Designing a minibinder against a Roseibium FG-GAP repeat protein

Target, the FG-GAP repeat protein from Roseibium (possibly one domain of it): MNFANSRILLFALTASFTPLCFAHMPAYAYSNATIYLMDQEISAACGDRGGNWDATSIFEADLNGDGRTDLILDHSGISCNGAPVLSPECGMQVCSIKTYIRRDGLLKPVGERLGSILRMISASPPTFEVMNHGGSTTTWIPGP

Starting binder: MDKIEIKLPNGPTAIAERLKDKDKAKLLKIIDKDGDILMESKYEFDLDEPQKEVEDYIAQFAD

Predicted complex (target, then binder):
């Protein structure tokens, strides 16, 4: 009675289908350069406390039409451990949104703006609904 | 203090500085062909195979 792989591990032999929630995310992984920048932004915002990203604030998309995946990071998605919880790049209503273009296998910083990304409303070209300070919204196309 | 330039495959350049009194260097940054910074670093490496050390390190963070 061995399980040759307990990817499920676990014994809980009765149920190899419990639920590992993370099992349902295997199709998507961030690029290496995206992970590097996510970690750098956590280190800059949260210091030694560390923190976590909300995935809804990370956008990998081809912003300039060159067929390579680029990146947008919205600091509203950072939660620092301890206090203060918010990134220091957040004001009362909006945060820094950082844009990066793929260059030579890495991601080059190319812009910052203030806002809070509410959603991606189109993928081609990538287009976002952004809340501004004061609560108005705009349609933002970060690419050329 | 000596700056070391290491040309990488695909065109970017690594800039490192030699650490004094040691056979080591510190990787400071990766720049593109226009001189713009793609990545910053504090990674220290041995100068016996500097091209390989830097390429292997960058491969963790590049696509």
């Amino acid at each position: 009675m061995n399980f040759a792989n307990s990817r499920i591990l676990l014994f809980a032999l009765t149920a190899s289908f419990t639920p590992l929630c993370f099992a349902h995310m295997p199709a998507y992984a961030y690029s290496n350069a995206t992970i590097y920048l996510m970690d750098q932004e956590i280190s800059a915002a949260c210091g030694d406390r560390g923190g976590n990203w909300d995935a809804t604030s990370i956008f990998e998309a081809d912003l300039n039409g060159d067929g390579r995946t680029d990146l947008i990071l919205d600091h509203s998605g950072i939660s620092c451990n301890g206090a203060p919880v918010l990134s220091p790049e957040c004001g009362m209503q909006v945060c820094s949104i950082k844009t990066y273009i793929r260059r030579d296998g890495l991601l080059k910083p190319v812009g910052e703006r203030l806002g809070s990304i509410l959603r991606m409303i189109s993928a081609s070209p990538p287009t976002f609904e952004v809340m501004n300070h004061g609560g108005s919204t705009t349609t933002w196309i970060p690419g050329p | 203090m000596d700056k070391i330039e290491i040309k990488l495959p695909n065109g970017p350049t690594a800039i490192a500085e030699r650490l004094k009194d040691k056979d080591k260097a510190k990787l400071l940054k990766i720049i593109d062909k226009d001189g713009d910074i793609l990545m910053e670093s504090k990674y220290e490496f041995d100068l016996d195979e500097p091209q390989k050390e830097v390429e292997d390190y960058i491969a963790q963070f590049a696509d």

Nothing here is measured: the structures and outcomes all come from computational prediction.

Trial 1. The binder receives Ile30→Val and Ala62→Leu. Ile30, in strand 3, rests against target Leu106, as does Ala62 in the helix, whose backbone hydrogen-bonds to target Asn32. Predicted affinity falls, and the starting design remains the parent sequence. Leu62 keeps the old contacts and adds target Gly105, but Val30 only grazes Leu106. Shortening residue 30 may weaken the hydrophobic packing, though the bulkier residue 62 could also be responsible.

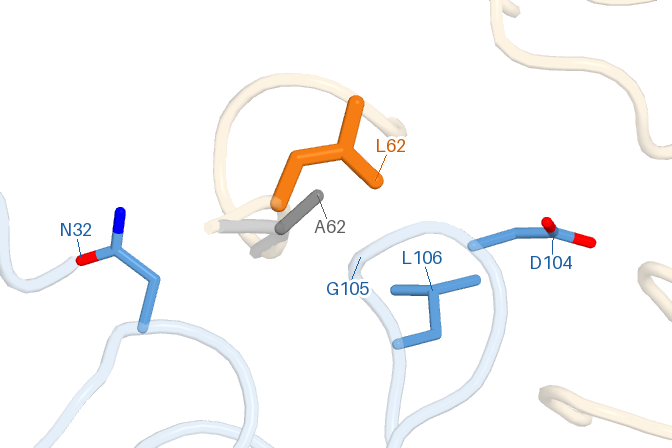
Ala62→Leu near target Asn32, Asp104, Gly105 and Leu106, with the old side chain gray, the new one orange and target residues blue. Throughout, dashed lines are the polar contacts of just the one model drawn; the text follows the consensus of the predictions, so the two can differ.

Trial 2. The changes are Ile37→Leu, at a loop residue that brushes target Lys108 and Pro109, and Phe61→Val, at a helix residue that lies against target Tyr36 and shares a backbone hydrogen bond with Ala33. Predicted affinity rises, so both enter the parent sequence. Leu37 packs against Pro109, and Val61 keeps both contacts. Binder Met39 reaches target Leu106 and the binder's Glu40 backbone bonds to target Gln40, while binder Pro12 and Ile30 lose their packing. The binder seems to settle a little differently, through either change or both.

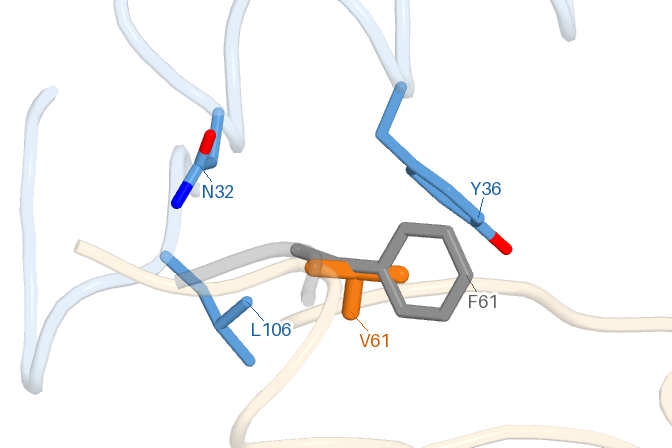
Phe61→Val beside target Asn32, Tyr36 and Leu106.

Trial 3. Ala62→Glu comes with Asp63→Val. Ala62 contacts target Asn32, Gly105 and Leu106. Asp63, the binder's last residue, forms a salt bridge with target Arg102 and hydrogen bonds with Ser31, Asn32, Ala33 and Gly105. The variant comes out far behind in the prediction, with no reliable binding arrangement. Valine cannot reproduce the aspartate's side-chain bonds, and glutamate brings a charge beside hydrophobic Leu106; either could be costly.

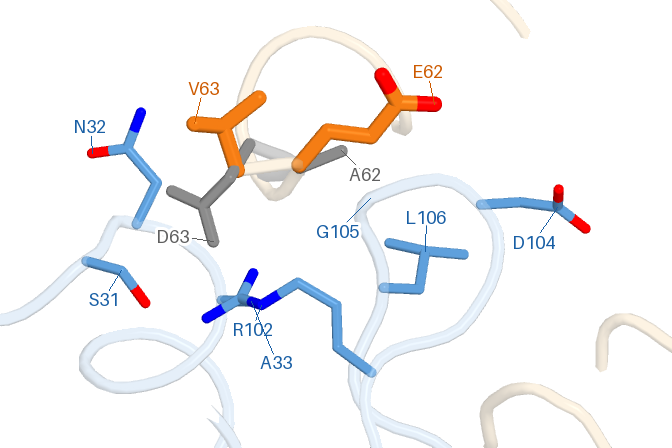
Asp63→Val and Ala62→Glu among target Ser31, Asn32, Ala33, Arg102 and Leu106.

Trial 4. This trial combines Leu38→Lys, Gln60→Met and Asp63→Ala. Leu38, in strand 4, packs against target Arg103, Leu106 and Lys108, Gln60 skims target Asn32, and Asp63 holds its polar network. Predicted affinity decreases sharply, and the binder cannot be placed with confidence. Lysine between two positive target residues is a plausible cause, compounded by the removal of the carboxylate that pairs with Arg102.

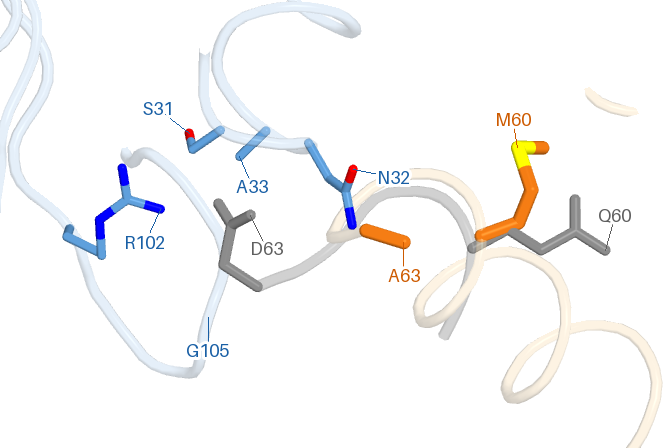
Asp63→Ala and Gln60→Met, overlaid on the parent's pose, near target Ser31, Asn32, Ala33 and Arg102.

Trial 5. Next come Tyr43→Phe, Tyr57→Phe and Ala62→Asn. Tyr43, in a loop, has no steady partner, Tyr57 in the helix just reaches target Tyr36, and Ala62 contacts target Asn32, Gly105 and Leu106. Predicted affinity is essentially unchanged, and the parent sequence stays. Phe57 packs against Tyr36, Phe43 grazes it, and Asn62 keeps the alanine's contacts. However, binder Asp32 and Asp36 lose their salt bridges to target Lys108, and Asp32 approaches the like-charged target Asp104. Extra packing may offset poorer electrostatics.

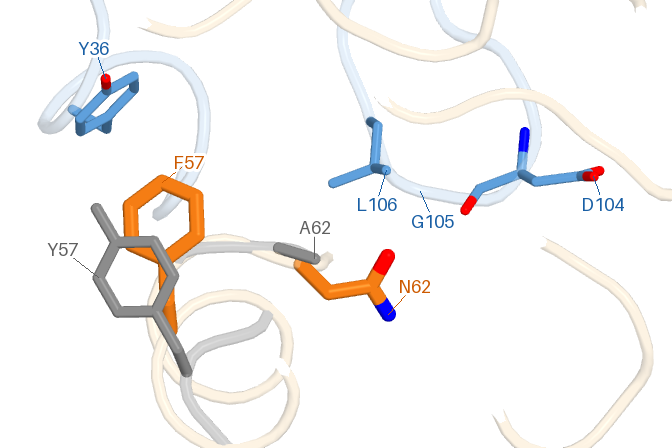
Ala62→Asn and Tyr57→Phe with target Tyr36, Asp104, Gly105 and Leu106.

Trial 6. Leu37→Glu replaces the residue against target Pro109, and Val61→Tyr the one contacting target Ala33 and Tyr36. Predicted affinity falls steeply. Tyr61 keeps the valine's contacts, but Glu37 only brushes Lys108 and Pro109. The backbone bond to target Gln40 disappears, while binder Pro12 and Ile30 regain their packing. A charged side chain probably suits the proline ring poorly, but these modest shifts do not explain so large a loss.

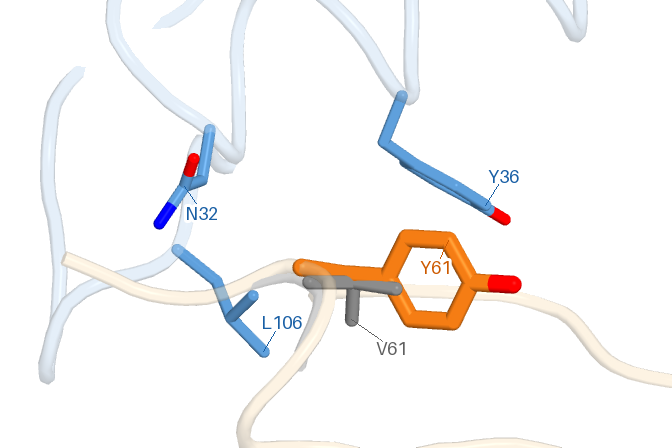
Val61→Tyr beside target Asn32, Tyr36 and Leu106.

Trial 7. Ile30→Tyr alters a residue currently without a steady partner, and Asp63→Asn alters the partner of target Ser31 and Arg102. The prediction puts this variant far behind. Tyr30 and binder Ile58 reach target Leu106, but Asn63 makes only backbone hydrogen bonds, and the salt bridges from residue 63 to Arg102 and from binder Asp32 to Lys108 vanish. Since asparagine resembles aspartate without its charge, the charge appears valuable in this arrangement, although Tyr30 may share the blame.

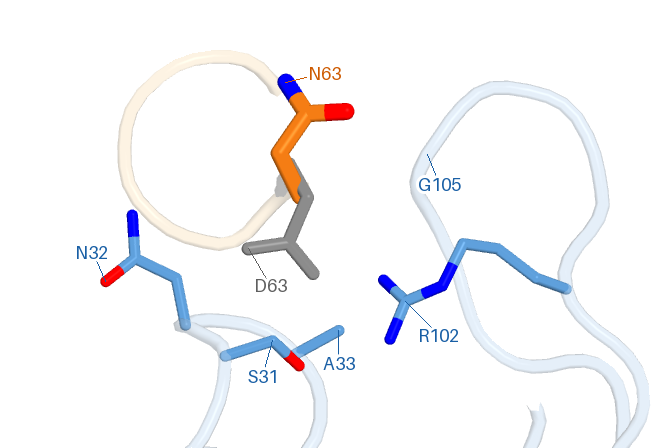
Asp63→Asn among target Ser31, Asn32, Ala33, Arg102 and Gly105.

Trial 8. Here the changes are Leu37→Arg, Glu40→Asp and Tyr57→Glu. Leu37 lies against target Pro109, the Glu40 backbone in strand 4 bonds to target Tyr36 and Gln40, and Tyr57 lightly touches Tyr36. There is a large decrease in predicted affinity, and no dependable complex emerges. Arginine may be repelled by target Lys108, aspartate tends to weaken strands, and glutamate removes a ring near Tyr36. Their effects cannot be separated.

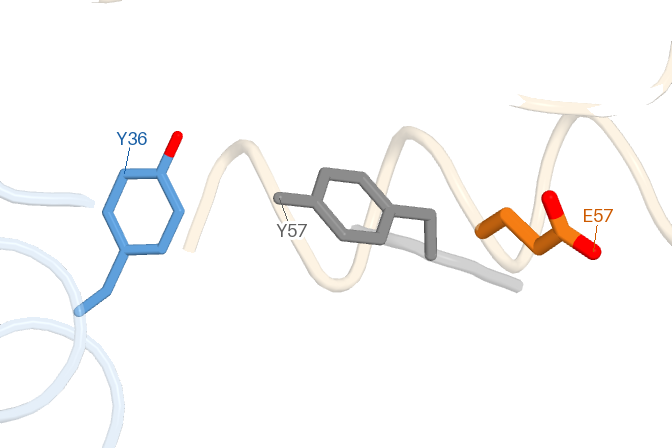
Tyr57→Glu, overlaid on the parent's pose, next to target Tyr36.

Trial 9. Asp32→Trp and Asp63→Tyr replace the binder's salt-bridge partners for target Lys108 and Arg102, respectively. Predicted affinity falls a long way, leaving the binder's position uncertain. Two large neutral rings presumably cannot substitute for compact carboxylates facing positive side chains.

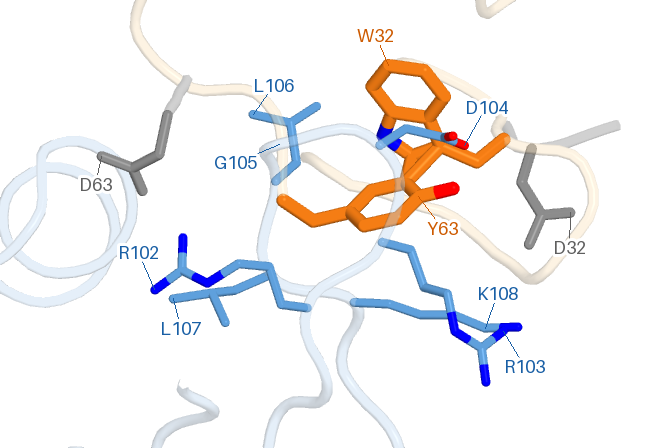
Asp63→Tyr and Asp32→Trp, overlaid on the parent's pose, along target Arg102 to Lys108.

Trial 10. Leu37→Met and Leu38→Ile are joined by Ser41→Glu. The leucines cover target Pro109, Arg103, Leu106 and Lys108 between them, while Ser41, in a loop, skims target Tyr36 and Gln40. This variant comes out well behind in the prediction and has no convincing pose. Both leucine replacements stay hydrophobic, so side-chain shape may matter here, unless the new charge at 41 is responsible.

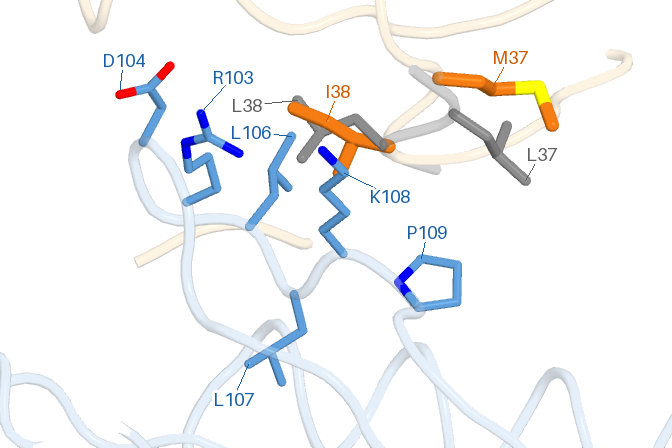
Leu38→Ile and Leu37→Met near target Arg103, Leu106, Lys108 and Pro109.

Trial 11. The binder receives Pro12→Val, Val61→Phe and Asp63→Thr. Pro12, in strand 2, grazes target Asp104, Val61 contacts target Ala33 and Tyr36, and Asp63 carries the network around target Ser31 and Arg102. Predicted affinity increases, and all three join the parent sequence. Val12 packs against Asp104, and the binder's tail rearranges: Thr63 makes only light contact and Ala62 lets go, while Phe61 nestles among target Asn32, Ala33, Tyr36 and Leu106, its backbone bonding to Arg102. Binder Ile30 returns to Leu106, and the Gln60 backbone bonds to Asn32. An aromatic anchor seems to replace the aspartate's network. The starting design has Phe61 without this fit, so the accompanying changes probably enable it.

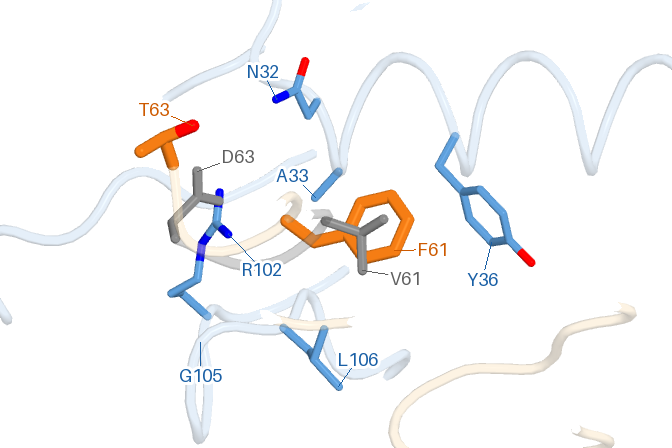
Val61→Phe and Asp63→Thr, with the old binder overlaid on the new pose, among target Asn32, Ala33, Tyr36, Arg102 and Leu106.

Trial 12. Asn10→Met, Asp36→Lys and Thr63→Tyr all fall in loop regions of the binder. Asn10 skims target Asp104, Asp36 forms a salt bridge with target Lys108, and Thr63 brushes target Ser31 and Asn32. Predicted affinity decreases greatly, with no trustworthy placement. Charge reversal opposite Lys108 is a likely contributor, and tyrosine may crowd the tail.

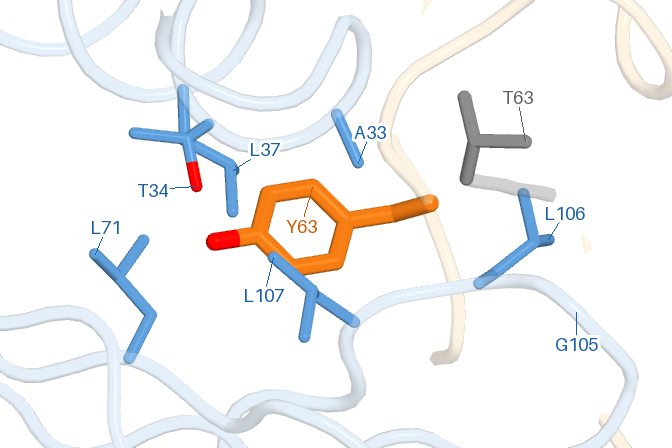
Thr63→Tyr, overlaid on the parent's pose, near target Ala33, Thr34, Leu37, Leu71 and Leu106.

Trial 13. The set is Val12→Ile, Ile30→Ala and Leu37→Asn. Val12 rests on target Asp104 and Ile30 on target Leu106, while Leu37 now only grazes target Lys108 and Pro109. The variant trails far behind in the prediction, and its docking is unresolved. Alanine and asparagine both remove hydrophobic surface, which may matter more than the extra carbon at 12.

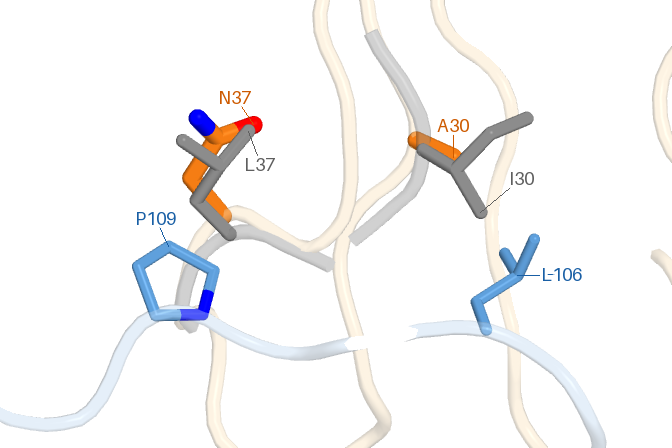
Leu37→Asn and Ile30→Ala with target Leu106 and Pro109.

Trial 14. Val12→Pro and Ile30→Thr alter the residues against target Asp104 and Leu106, respectively. Predicted affinity falls markedly. Both new residues keep those contacts, but binder Phe61 loses Leu106. Proline may disturb the strand, or the smaller, polar threonine may loosen the cluster around Leu106; the contacts account only partly for the size of the drop.

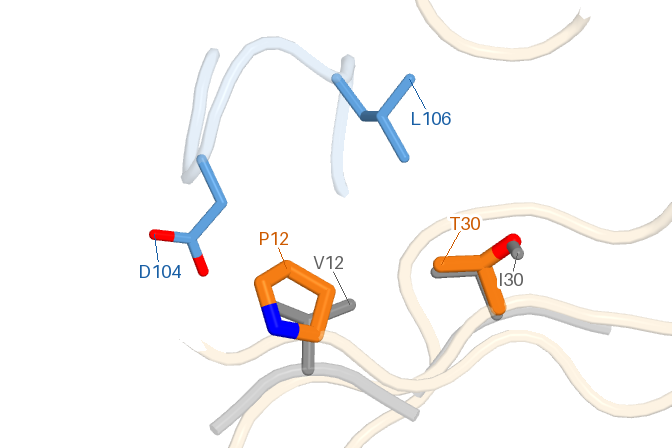
Val12→Pro and Ile30→Thr against target Asp104 and Leu106.

Trial 15. Leu37→Met accompanies Leu38→Gln and Phe61→Gln. Leu37 lightly touches target Lys108 and Pro109, Leu38 packs against Leu106 and Lys108, and Phe61 sits between Tyr36 and Leu106. A large fall in predicted affinity follows, with no credible complex. Two hydrophobic partners of Leu106 become polar at once, probably leaving it poorly covered.

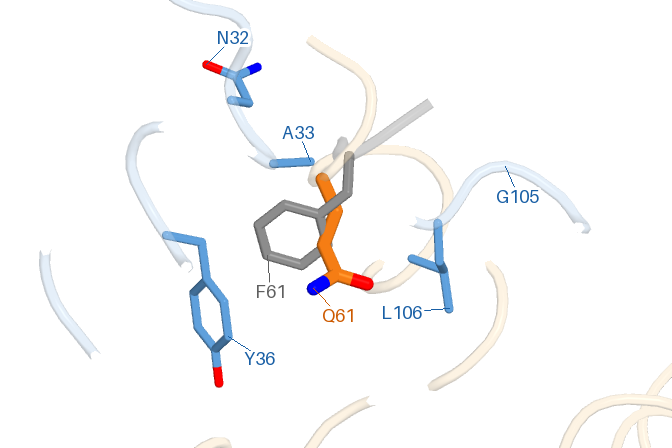
Phe61→Gln, overlaid on the parent's pose, among target Asn32, Ala33, Tyr36 and Leu106.

Trial 16. Ile30→Gln and Phe61→Asn replace two residues that share target Leu106, with Phe61 also packing against target Asn32, Ala33 and Tyr36. Predicted affinity decreases steeply, and no pose is well supported. Amides favor water and hydrogen-bond partners, so they are likely poor substitutes on this nonpolar patch.

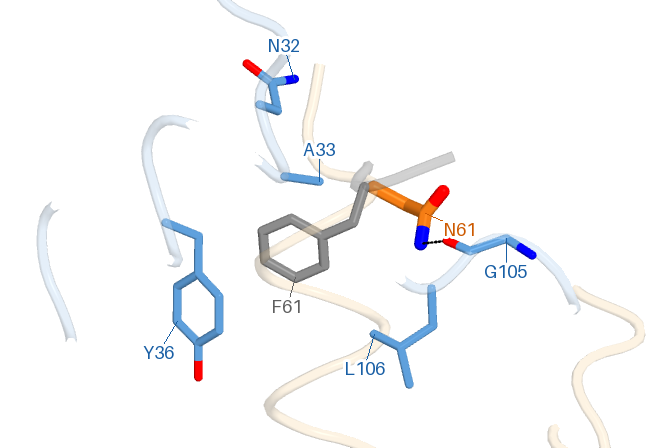
Phe61→Asn among target Asn32, Ala33, Tyr36 and Leu106.

Trial 17. The changes are Asn10→His, Asp36→Trp and Thr63→Gln. Asn10 grazes target Asp104, Asp36 pairs with target Lys108, and Thr63 skims target Ser31 and Asn32. The variant comes out far behind in the prediction, without a settled binding position. As in trial 12, a salt-bridge partner is removed and residue 63 grows. Trial 5 tolerates losing that bridge, so tryptophan's bulk or the other changes may also count.

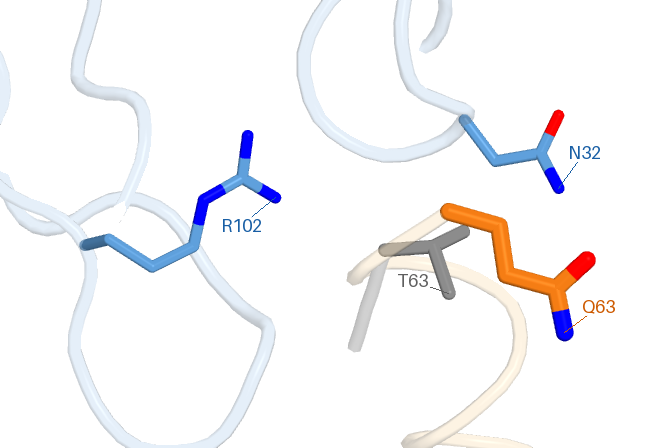
Thr63→Gln near target Asn32 and Arg102.

The best design is the one from trial 11, with a confidently modelled interface and much higher predicted affinity than the start. It carries Pro12→Val, Ile37→Leu and Asp63→Thr, with position 61 back at phenylalanine.

Final binder: MDKIEIKLPNGVTAIAERLKDKDKAKLLKIIDKDGDLLMESKYEFDLDEPQKEVEDYIAQFAT

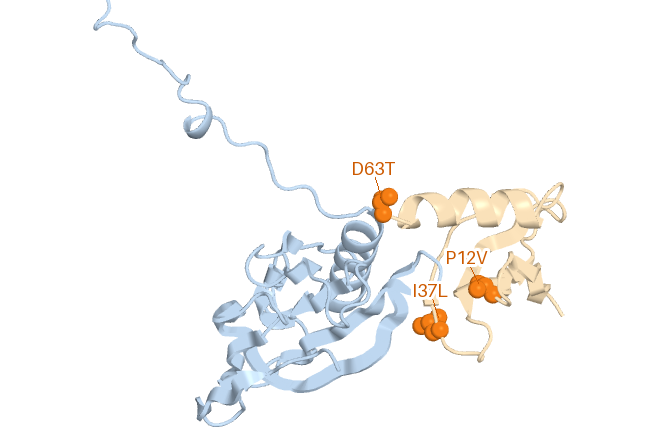
The final complex, with the target pale blue, the binder pale orange and side chains that differ from the start as orange spheres.

The predictions favor a hydrophobic cluster around target Leu106, built from binder Ile30, Leu38, Met39, Ile58 and Phe61, with Met39 and Phe61 also covering target Tyr36. Binder Asp32 and Asp36 supply negative charge opposite target Lys108, Val12 rests on target Asp104, and leucine is the preferred residue at 37. Backbone hydrogen bonds from binder Glu40, Gln60 and Phe61 complete the interface. The tail works either through Asp63 pairing with target Arg102 or, in the best design, through a deeply seated Phe61 accompanied by Val12 and Thr63.

The predictions argue against shrinking residue 30, against polar side chains at 30, 37, 38 and 61, against positive charge near target Lys108, and against bulky residues at 32, 36 and 63. Because every trial combines changes, these preferences are inferences from patterns across variants.